Target, bacterial small ribosomal subunit protein bS18: MERNNRTRSAGGASGNRPRGRRRECEFTKLGILPDYKDIKRLQKYVTAQGKILPRRRTGVTAKMQRRLSIAIKRARHLALLPAAPSHTRG

Starting minibinder: MRFDSLSESEQALHERFLRRIDEYLTRYFPDEPPPPPAPSREFLRSMYRSGNMRALFRRFMRARLAA

In silico complex, binder last:
């Protein structure tokens, strides 16, 4: 039961997937760093539970992921974002 | 009310407050790089418009008291 049906890579490439879909690192693209002061931007990288989204979903580079986690930690410290998993662990 | 409608001295006060928060965070997280400099007026406008500046002040005071 652990088989992943998403591994149908042999099925060919042509599909209905949007063209030009990119998972580029927003911070690298815009030439900015993750910052606790930019709460709206940071919110795109956390779930409702406060979990940081994986790089596969966001396209953030390894370098920027470290800076992003620091910025989120600072925002949590200032109560600008929910503390990690505390949202549902009341 | 918009940030640009504030007097120049009131705008400077908000900028100084953010710098104090950056200094506090630098001391509280000494093993991390300092926060990047705030994007100037665009960031201030966003924080002021959303009410996040007032919320940030309240939480900053609490974090200092808890530390």
């Amino acid at each position: 039961m652990e088989r992943n049906n998403r591994t149908r890579s042999a099925g060919g490439a042509s599909g209905n997937r949007p063209r030009g879909r990119r998972r580029e690192c927003e911070f690298t693209k815009l030439g900015i760093l993750p910052d606790y002061k930019d709460i709206k931007r940071l919110q795109k990288y956390v779930t409702a539970q406060g979990k940081i989204l994986p790089r596969r979903r966001t396209g953030v580079t390894a370098k920027m992921q470290r800076r992003l986690s620091i910025a989120i930690k600072r925002a949590r410290h200032l109560a600008l974002l929910p503390a990690a998993p505390s949202h549902t662990r009341g | 009310m918009r940030f640009d409608s504030l007097s120049e001295s009131e705008q400077a006060l908000h900028e100084r407050f953010l710098r104090r928060i950056d200094e506090y965070l630098t001391r509280y997280f000494p093993d991390e790089p300092p926060p990047p400099p705030a994007p100037s007026r665009e960031f201030l406008r966003s924080m002021y418009r959303s009410g996040n500046m007032r919320a940030l002040f309240r939480r900053f005071m609490r974090a200092r008291l808890a530390a």

All structures and binding effects here are model predictions, and experiments might show something different.

## Mutant 1

Changing binder aspartate 22 to tryptophan, proline 33 to tyrosine, phenylalanine 43 to tryptophan and serine 46 to isoleucine was predicted to weaken binding greatly. In the starting design, the first template, Asp22 on helix 1 hydrogen-bonded to target Tyr36 and formed a salt bridge with Lys37. Pro33, in the following loop, lay against target Arg67 and Ile70, and Phe43 on helix 2 against Lys37 and Asp38; Ser46 had no lasting contact. The bulkier mutant could not be placed reliably, leaving the cause unresolved.

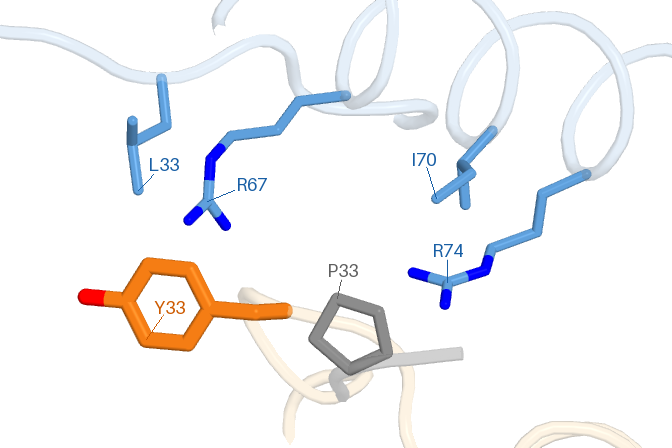
Proline 33 to tyrosine near target Leu33, Arg67, Ile70 and Arg74, with the old side chain gray, the new one orange and target residues blue. These views use one predicted model apiece and draw its polar contacts as dashes; the discussion ignores those that don't recur across predictions.

## Mutant 2

With methionine 1 changed to proline and aspartate 31 to glycine, the binder came out ahead in the prediction. Neither loop position held a steady contact with the target before or after, so the contacts did not explain the gain. Both changes entered the template.

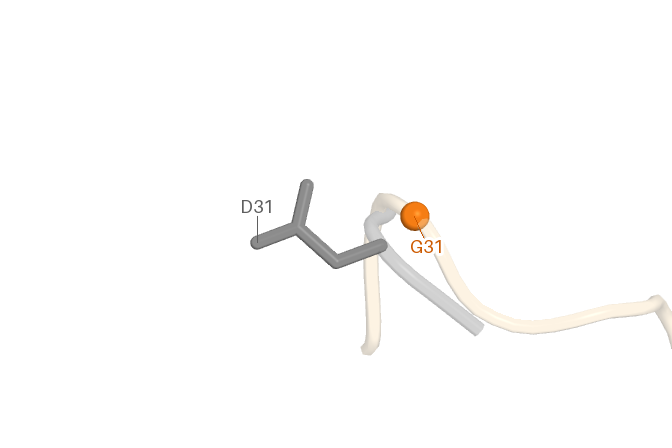
Aspartate 31 to glycine, with no target residue near enough to draw.

## Mutant 3

Aspartate 22 to tyrosine, tyrosine 28 to asparagine, proline 35 to tryptophan and leucine 56 to tyrosine made the design far less likely to bind, by the model. In the template, Tyr28 rested on target His77, Pro35 against Tyr36 and Arg74, and Leu56 on helix 3 against Leu80. With these altered and Asp22's carboxylate gone, no convincing complex emerged.

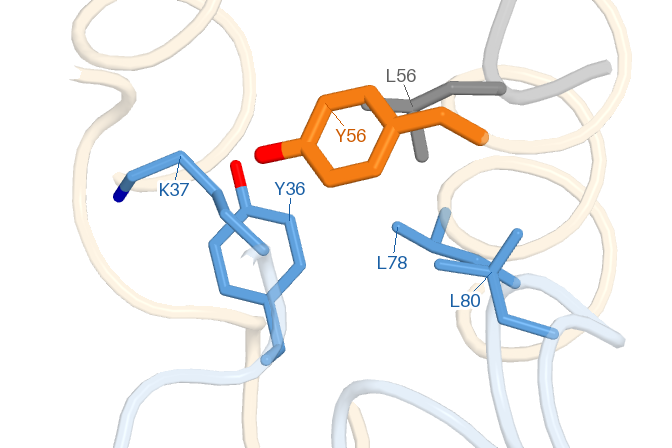
Leucine 56 to tyrosine, overlaid on the template's pose, with target Tyr36, Lys37, Leu78 and Leu80.

## Mutant 4

Leucine 25 to aspartate with phenylalanine 43 to tyrosine fell far behind in the prediction. Binder Leu25 had nestled among target Tyr36, Arg74 and Leu78, and the mutant had no dependable pose. Burying a carboxylate in that largely hydrophobic site was probably costly, although the new hydroxyl at position 43 could also have contributed.

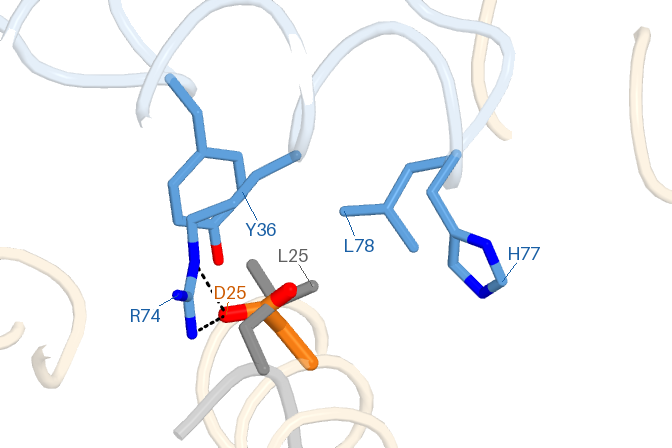
Leucine 25 to aspartate among target Tyr36, Arg74, His77 and Leu78.

## Mutant 5

Changing tyrosine 24 to aspartate and proline 39 to tyrosine was predicted to weaken binding. Binder Tyr24 had both packed against target His77 and hydrogen-bonded to it, whereas the short aspartate made no stable contact. Tyr39 leaned on target Lys37, which the proline had only grazed, and neighbouring contacts shifted, with binder Ile21 moving from target Tyr36 to Leu78. Losing the ring at 24 seemed the likelier cause.

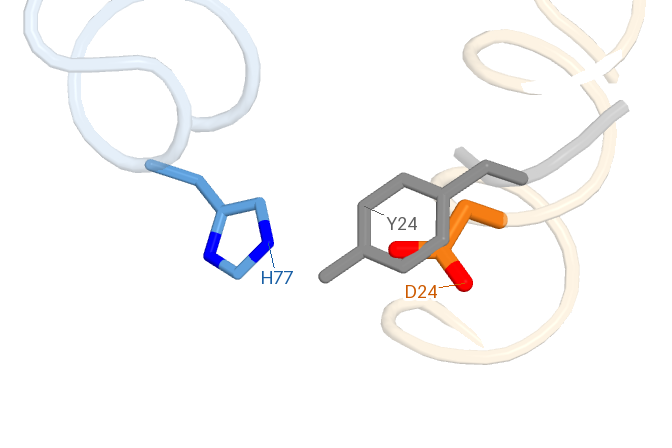
Tyrosine 24 to aspartate beside target His77.

## Mutant 6

Aspartate 22 to serine and proline 36 to tyrosine left the binder much less likely to bind, by the model. Its Pro36 had sat against target Leu33 and Asp35, with a backbone hydrogen bond to Lys37. No reliable placement remained. Serine could not replace Asp22's salt bridge, and tyrosine may have crowded the loop.

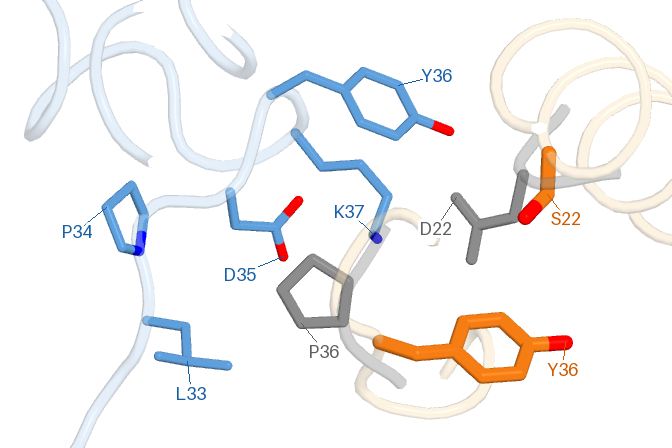
Proline 36 to tyrosine and aspartate 22 to serine, with target Leu33 through Lys37.

## Mutant 7

The pairing of proline 33 to tyrosine and proline 35 to tryptophan came out far behind in the prediction. Binder Pro33 had touched target Arg67 and made a backbone hydrogen bond to Arg74, while Pro35 lay against Tyr36 and Arg74. The mutant's position was uncertain even with Asp22 intact. Prolines restrict the backbone, so large aromatics may have both loosened this loop and pushed it off the target.

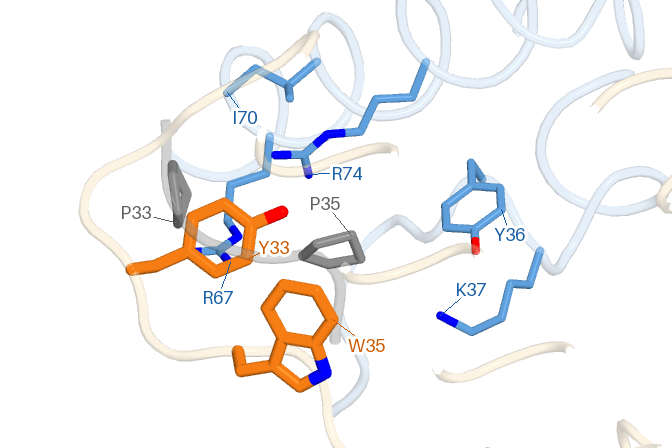
Proline 33 to tyrosine and proline 35 to tryptophan, overlaid on the template's pose, with target Tyr36, Lys37, Arg67, Ile70 and Arg74.

## Mutant 8

Tyrosine 24 to glutamate together with glutamate 32 to lysine was predicted to weaken binding. Like aspartate before it, glutamate at 24 gave up the hold on target His77. In the binder's loop, Lys32 still reached target Ile70, but put a positive charge beside Arg66, where Glu32 had formed a salt bridge. Either effect could have accounted for the decline.

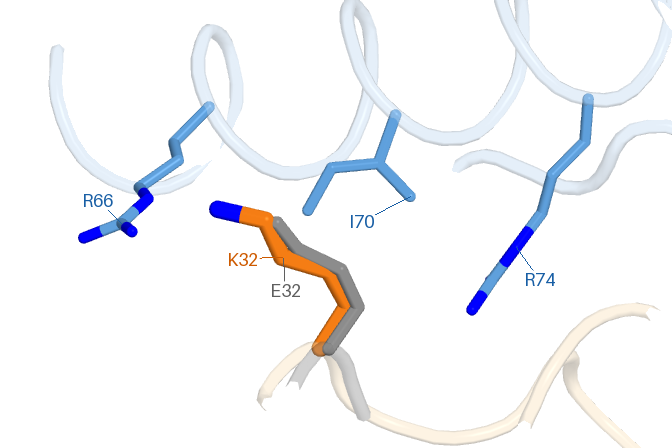
Glutamate 32 to lysine near target Arg66, Ile70 and Arg74.

## Mutant 9

Alanine 38 to serine together with alanine 63 to leucine was predicted to strengthen binding greatly. On helix 3, Ala63 had hardly reached target His77, whereas leucine packed against it. Ser38, in the loop, only brushed target Asp35 and Lys37. Elsewhere, binder Ile21 gained contact with target Leu78, and Phe43 and Met47 with Leu80, while Leu18 eased off Lys37 and Phe43 left Asp38.

Fuller hydrophobic packing around target His77, Leu78 and Leu80 was the plausible explanation, though neither change was tried alone. Both were carried forward.

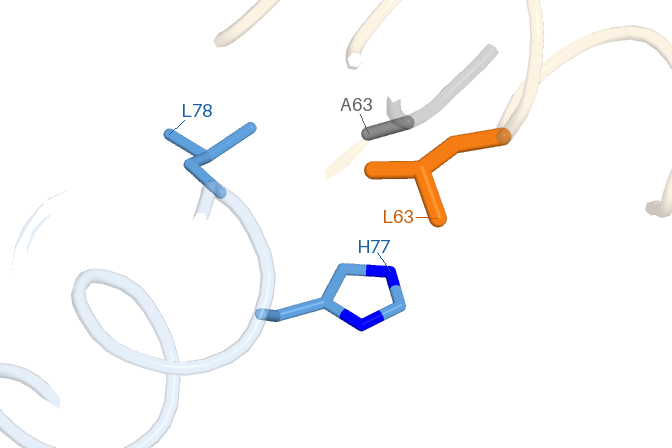
Alanine 63 to leucine beside target His77 and Leu78.

## Mutant 10

Leucine 18 to valine with glutamate 32 to alanine left predicted binding about the same. On helix 1, Val18 settled against target Lys37, which leucine had only skimmed. Ala32 retained contact with target Ile70 but lost the salt bridge to Arg66, and binder Leu25 and Phe29 slipped off Leu78 and Ile70, respectively. The salt bridge appeared dispensable, unless valine compensated. The template stayed unchanged.

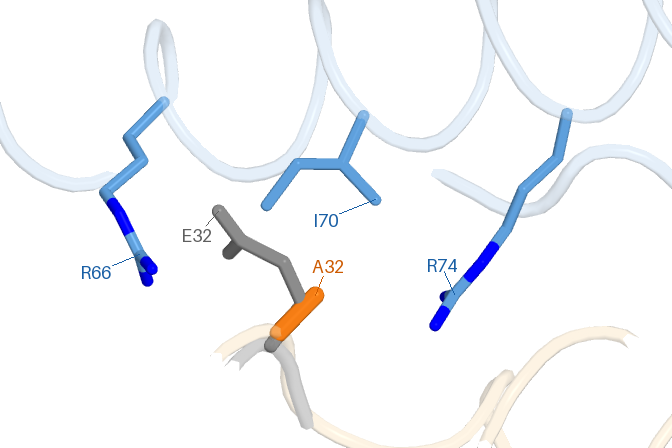
Glutamate 32 to alanine near target Arg66, Ile70 and Arg74.

## Mutant 11

After serine 38 was changed to glutamate and proline 39 to asparagine, the design was about as likely to bind, by the model. Both residues had been marginal at the interface. Glu38 lost touch with the target, while Asn39 hydrogen-bonded to its Asp35 and, along with binder Ser40, lay against Lys37. Binder Ile21 and Phe29 lost contact with target Tyr36 and Ile70, perhaps offsetting those gains. Neither change was kept.

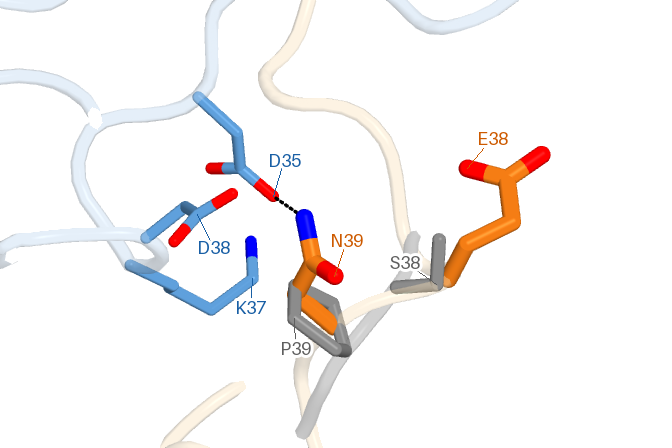
Proline 39 to asparagine and serine 38 to glutamate, with target Asp35, Lys37 and Asp38.

## Mutant 12

A large predicted weakening of binding followed aspartate 22 to isoleucine with phenylalanine 43 to glutamine. The first change removed a polar partner for target Tyr36 and Lys37, and the second removed a ring that now lay against Lys37 and Leu80. Each site thus received the opposite kind of chemistry, and no trustworthy pose survived to show which mattered more.

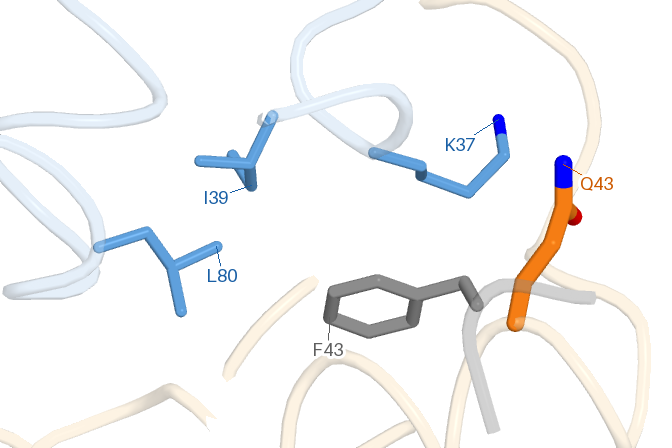
Phenylalanine 43 to glutamine near target Lys37, Ile39 and Leu80.

## Mutant 13

Tyrosine 24 to isoleucine, leucine 25 to glutamine, phenylalanine 43 to methionine and leucine 56 to tyrosine put the design far behind in the prediction. The complex could not be modelled with confidence. Isoleucine could not reproduce Tyr24's hydrogen bond to target His77, and glutamine brought a polar group to the site between Tyr36 and Leu78. Both were plausible causes, but so were the changes near target Leu80.

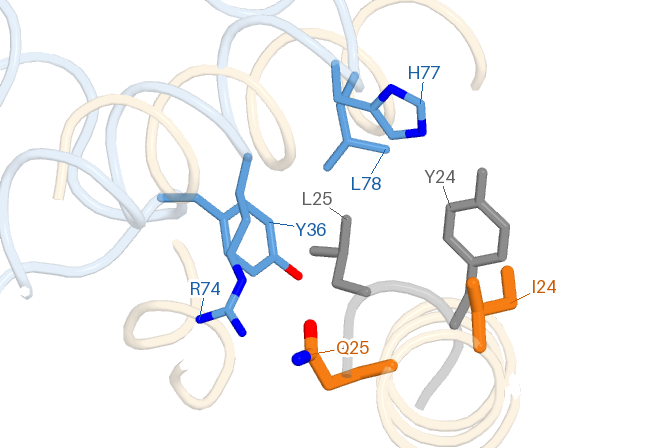
Leucine 25 to glutamine and tyrosine 24 to isoleucine, overlaid on the template's pose, with target Tyr36, Arg74, His77 and Leu78.

## Mutant 14

Serine 9 to glycine, tyrosine 28 to arginine, proline 36 to serine and serine 40 to alanine came out level with the template in the prediction. Arg28 packed against target His77 as tyrosine had, presumably helped by its long, flat-ended side chain. Ser36 gave up proline's packing but made backbone hydrogen bonds to target Asp35 and Lys37. Ala40, on helix 2, moved against Lys37, and position 9 stayed clear of the target. The changes were tolerated but not adopted.

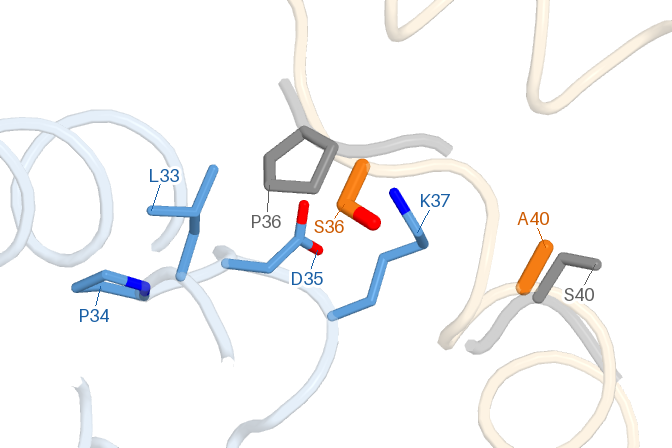
Proline 36 to serine and serine 40 to alanine, with target Leu33, Pro34, Asp35 and Lys37.

## Mutant 15

With aspartate 22 changed to glutamine, proline 33 to glutamate, proline 39 to serine and leucine 56 to phenylalanine, the design was far less likely to bind, by the model. Gln22 touched target Tyr36 and hydrogen-bonded to Lys37, but lacked aspartate's salt bridge and its hydrogen bond to Tyr36. Ser39 made no lasting contact, and binder Ile21 and Phe29 came away from target Tyr36 and Ile70.

Glu33 did gain a salt bridge to target Arg67, and Phe56 packed against Leu78 and Leu80. These additions may have been outweighed by losing the charge at 22 or the rigidity at 33.

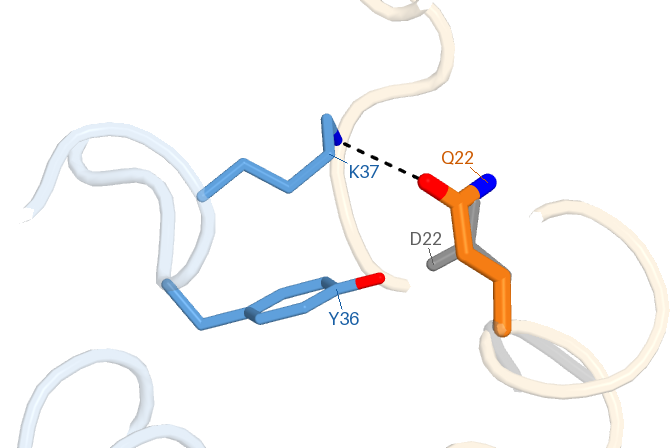
Aspartate 22 to glutamine beside target Tyr36 and Lys37.

## Mutant 16

Alanine 12 to arginine, leucine 18 to valine, tyrosine 28 to arginine and serine 40 to alanine were together predicted to strengthen binding. Arg28 preserved the packing on target His77, Val18 only grazed Tyr36 and Lys37 as leucine had, and neither Arg12 nor Ala40 steadily engaged the target. Binder Phe29 lost its contact with Ile70, so the interface offered no clear reason for the gain. All four changes joined the template.

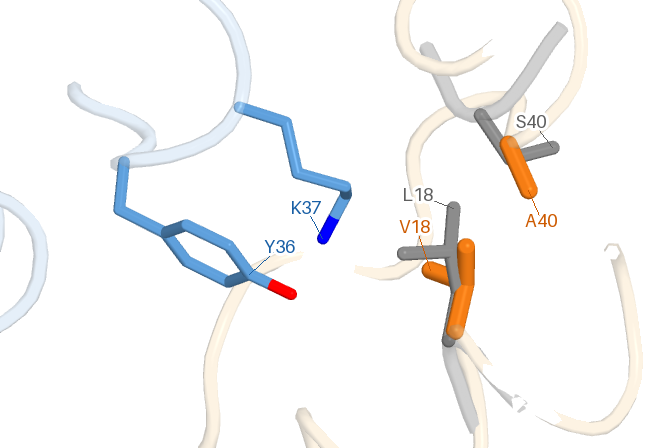
Leucine 18 to valine and serine 40 to alanine, with target Tyr36 and Lys37.

## Mutant 17

Isoleucine 21 to tryptophan, proline 34 to tyrosine, methionine 47 to phenylalanine and leucine 63 to serine came out well behind in the prediction, a large drop. Binder Ile21 had fitted against target Tyr36 and Leu78, Met47 against Leu80 and Leu63 against His77, while Pro34 skirted Arg67 and Arg74. The mutant found no credible pose. The aromatics may have overfilled their sites, while serine was probably too small to cover His77.

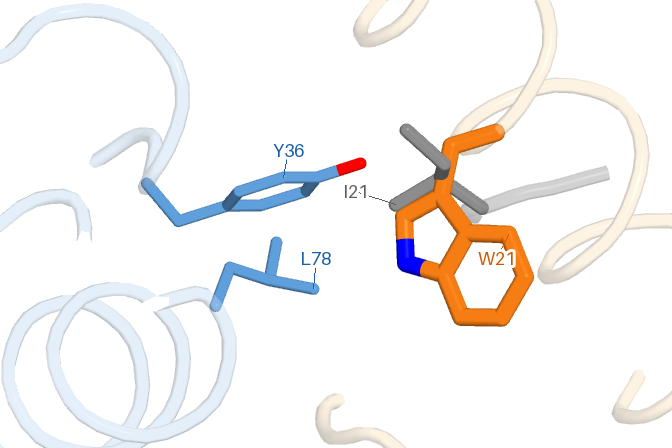
Isoleucine 21 to tryptophan beside target Tyr36 and Leu78.

## Mutant 18

Glutamate 32 to alanine with proline 39 to leucine made little difference to predicted binding. Ala32 again kept target Ile70 and surrendered the salt bridge, though the backbone of binder Gly31 now hydrogen-bonded to Arg66. Leu39 reached target Asp35 and Lys37, where proline had no steady contact, and binder Phe43 gained Tyr36. Ser38, however, lost the hydrogen bond to Asp35 that it made in this template. The exchanges seemed to balance, and the template stood.

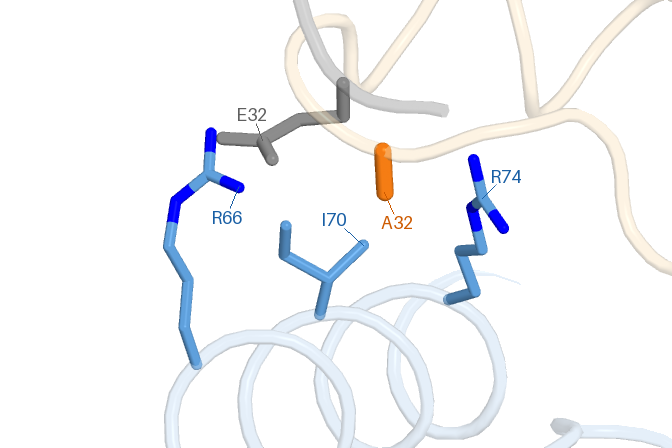
Glutamate 32 to alanine with target Arg66, Ile70 and Arg74.

## Mutant 19

Proline 39 to leucine with asparagine 52 to arginine was about as likely to bind as the template, by the model. Leu39 lay against target Asp35, Lys37 and Asp38, with the same gain at binder Phe43 and loss at Ser38. On helix 3, where Asn52 had stayed clear of the target, Arg52 packed against Leu80 and hydrogen-bonded to the backbone of Ala79 and Leu80. The added contacts brought no evident benefit, and neither change was retained.

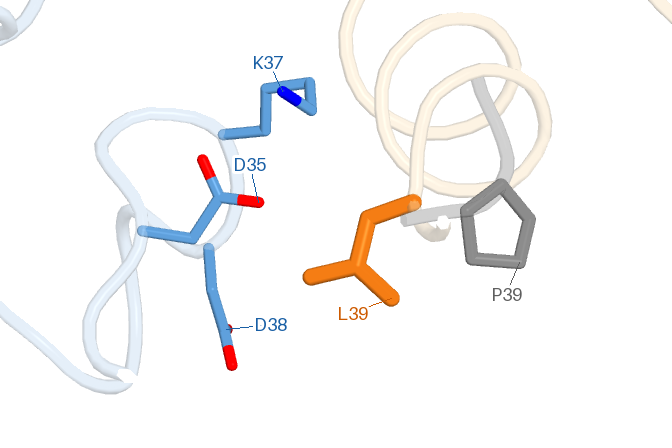
Proline 39 to leucine near target Asp35, Lys37 and Asp38.

## The resulting design

The best design was mutant 16, which also carried the changes from mutants 2 and 9. It came out far ahead of the start in the prediction, with a confidently modelled interface.

Final sequence: PRFDSLSESEQRLHERFVRRIDEYLTRRFPGEPPPPPSPAREFLRSMYRSGNMRALFRRFMRLRLAA

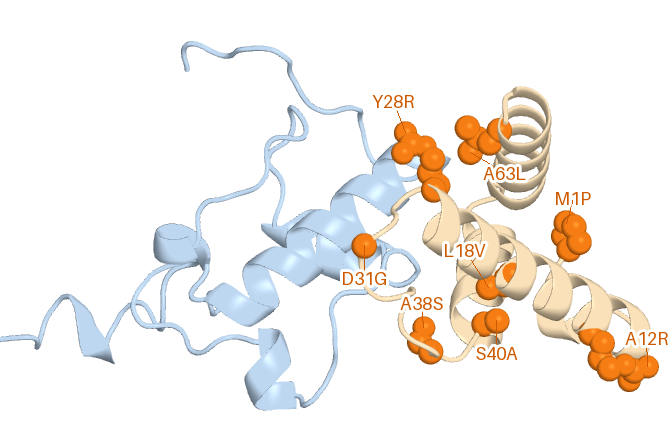
The final complex, with the target pale blue, the binder pale orange and side chains that differ from the start as orange spheres.

## What the target wanted

The predictions favored hydrophobic cover over target Tyr36, His77, Leu78 and Leu80. Binder Ile21 and Leu25 lay against Tyr36 and Leu78, while Phe43 and Met47 covered Leu80. Target His77 was surrounded by Tyr24, Phe29, Leu63 and a large residue at 28, either tyrosine or arginine, with Arg59 hydrogen-bonding to its backbone. The largest gain came with leucine at 63, alongside serine at 38.

The favored polar anchor was aspartate at binder position 22, paired with target Tyr36 and Lys37. Every mutant that replaced it fell far behind, although each carried other changes. The predictions also favored prolines at 33 and 35, holding the loop against target Arg74. Position 36 accepted proline or serine, 32 accepted glutamate or alanine, and extra contacts from 39 or 52 brought no net gain.

With the same caution about combined changes, the predictions argued against polar residues at 25, losing Tyr24 or Phe43, large aromatics at 21, 33, 35, 36 or 56, and a positive charge at 32 facing target Arg66.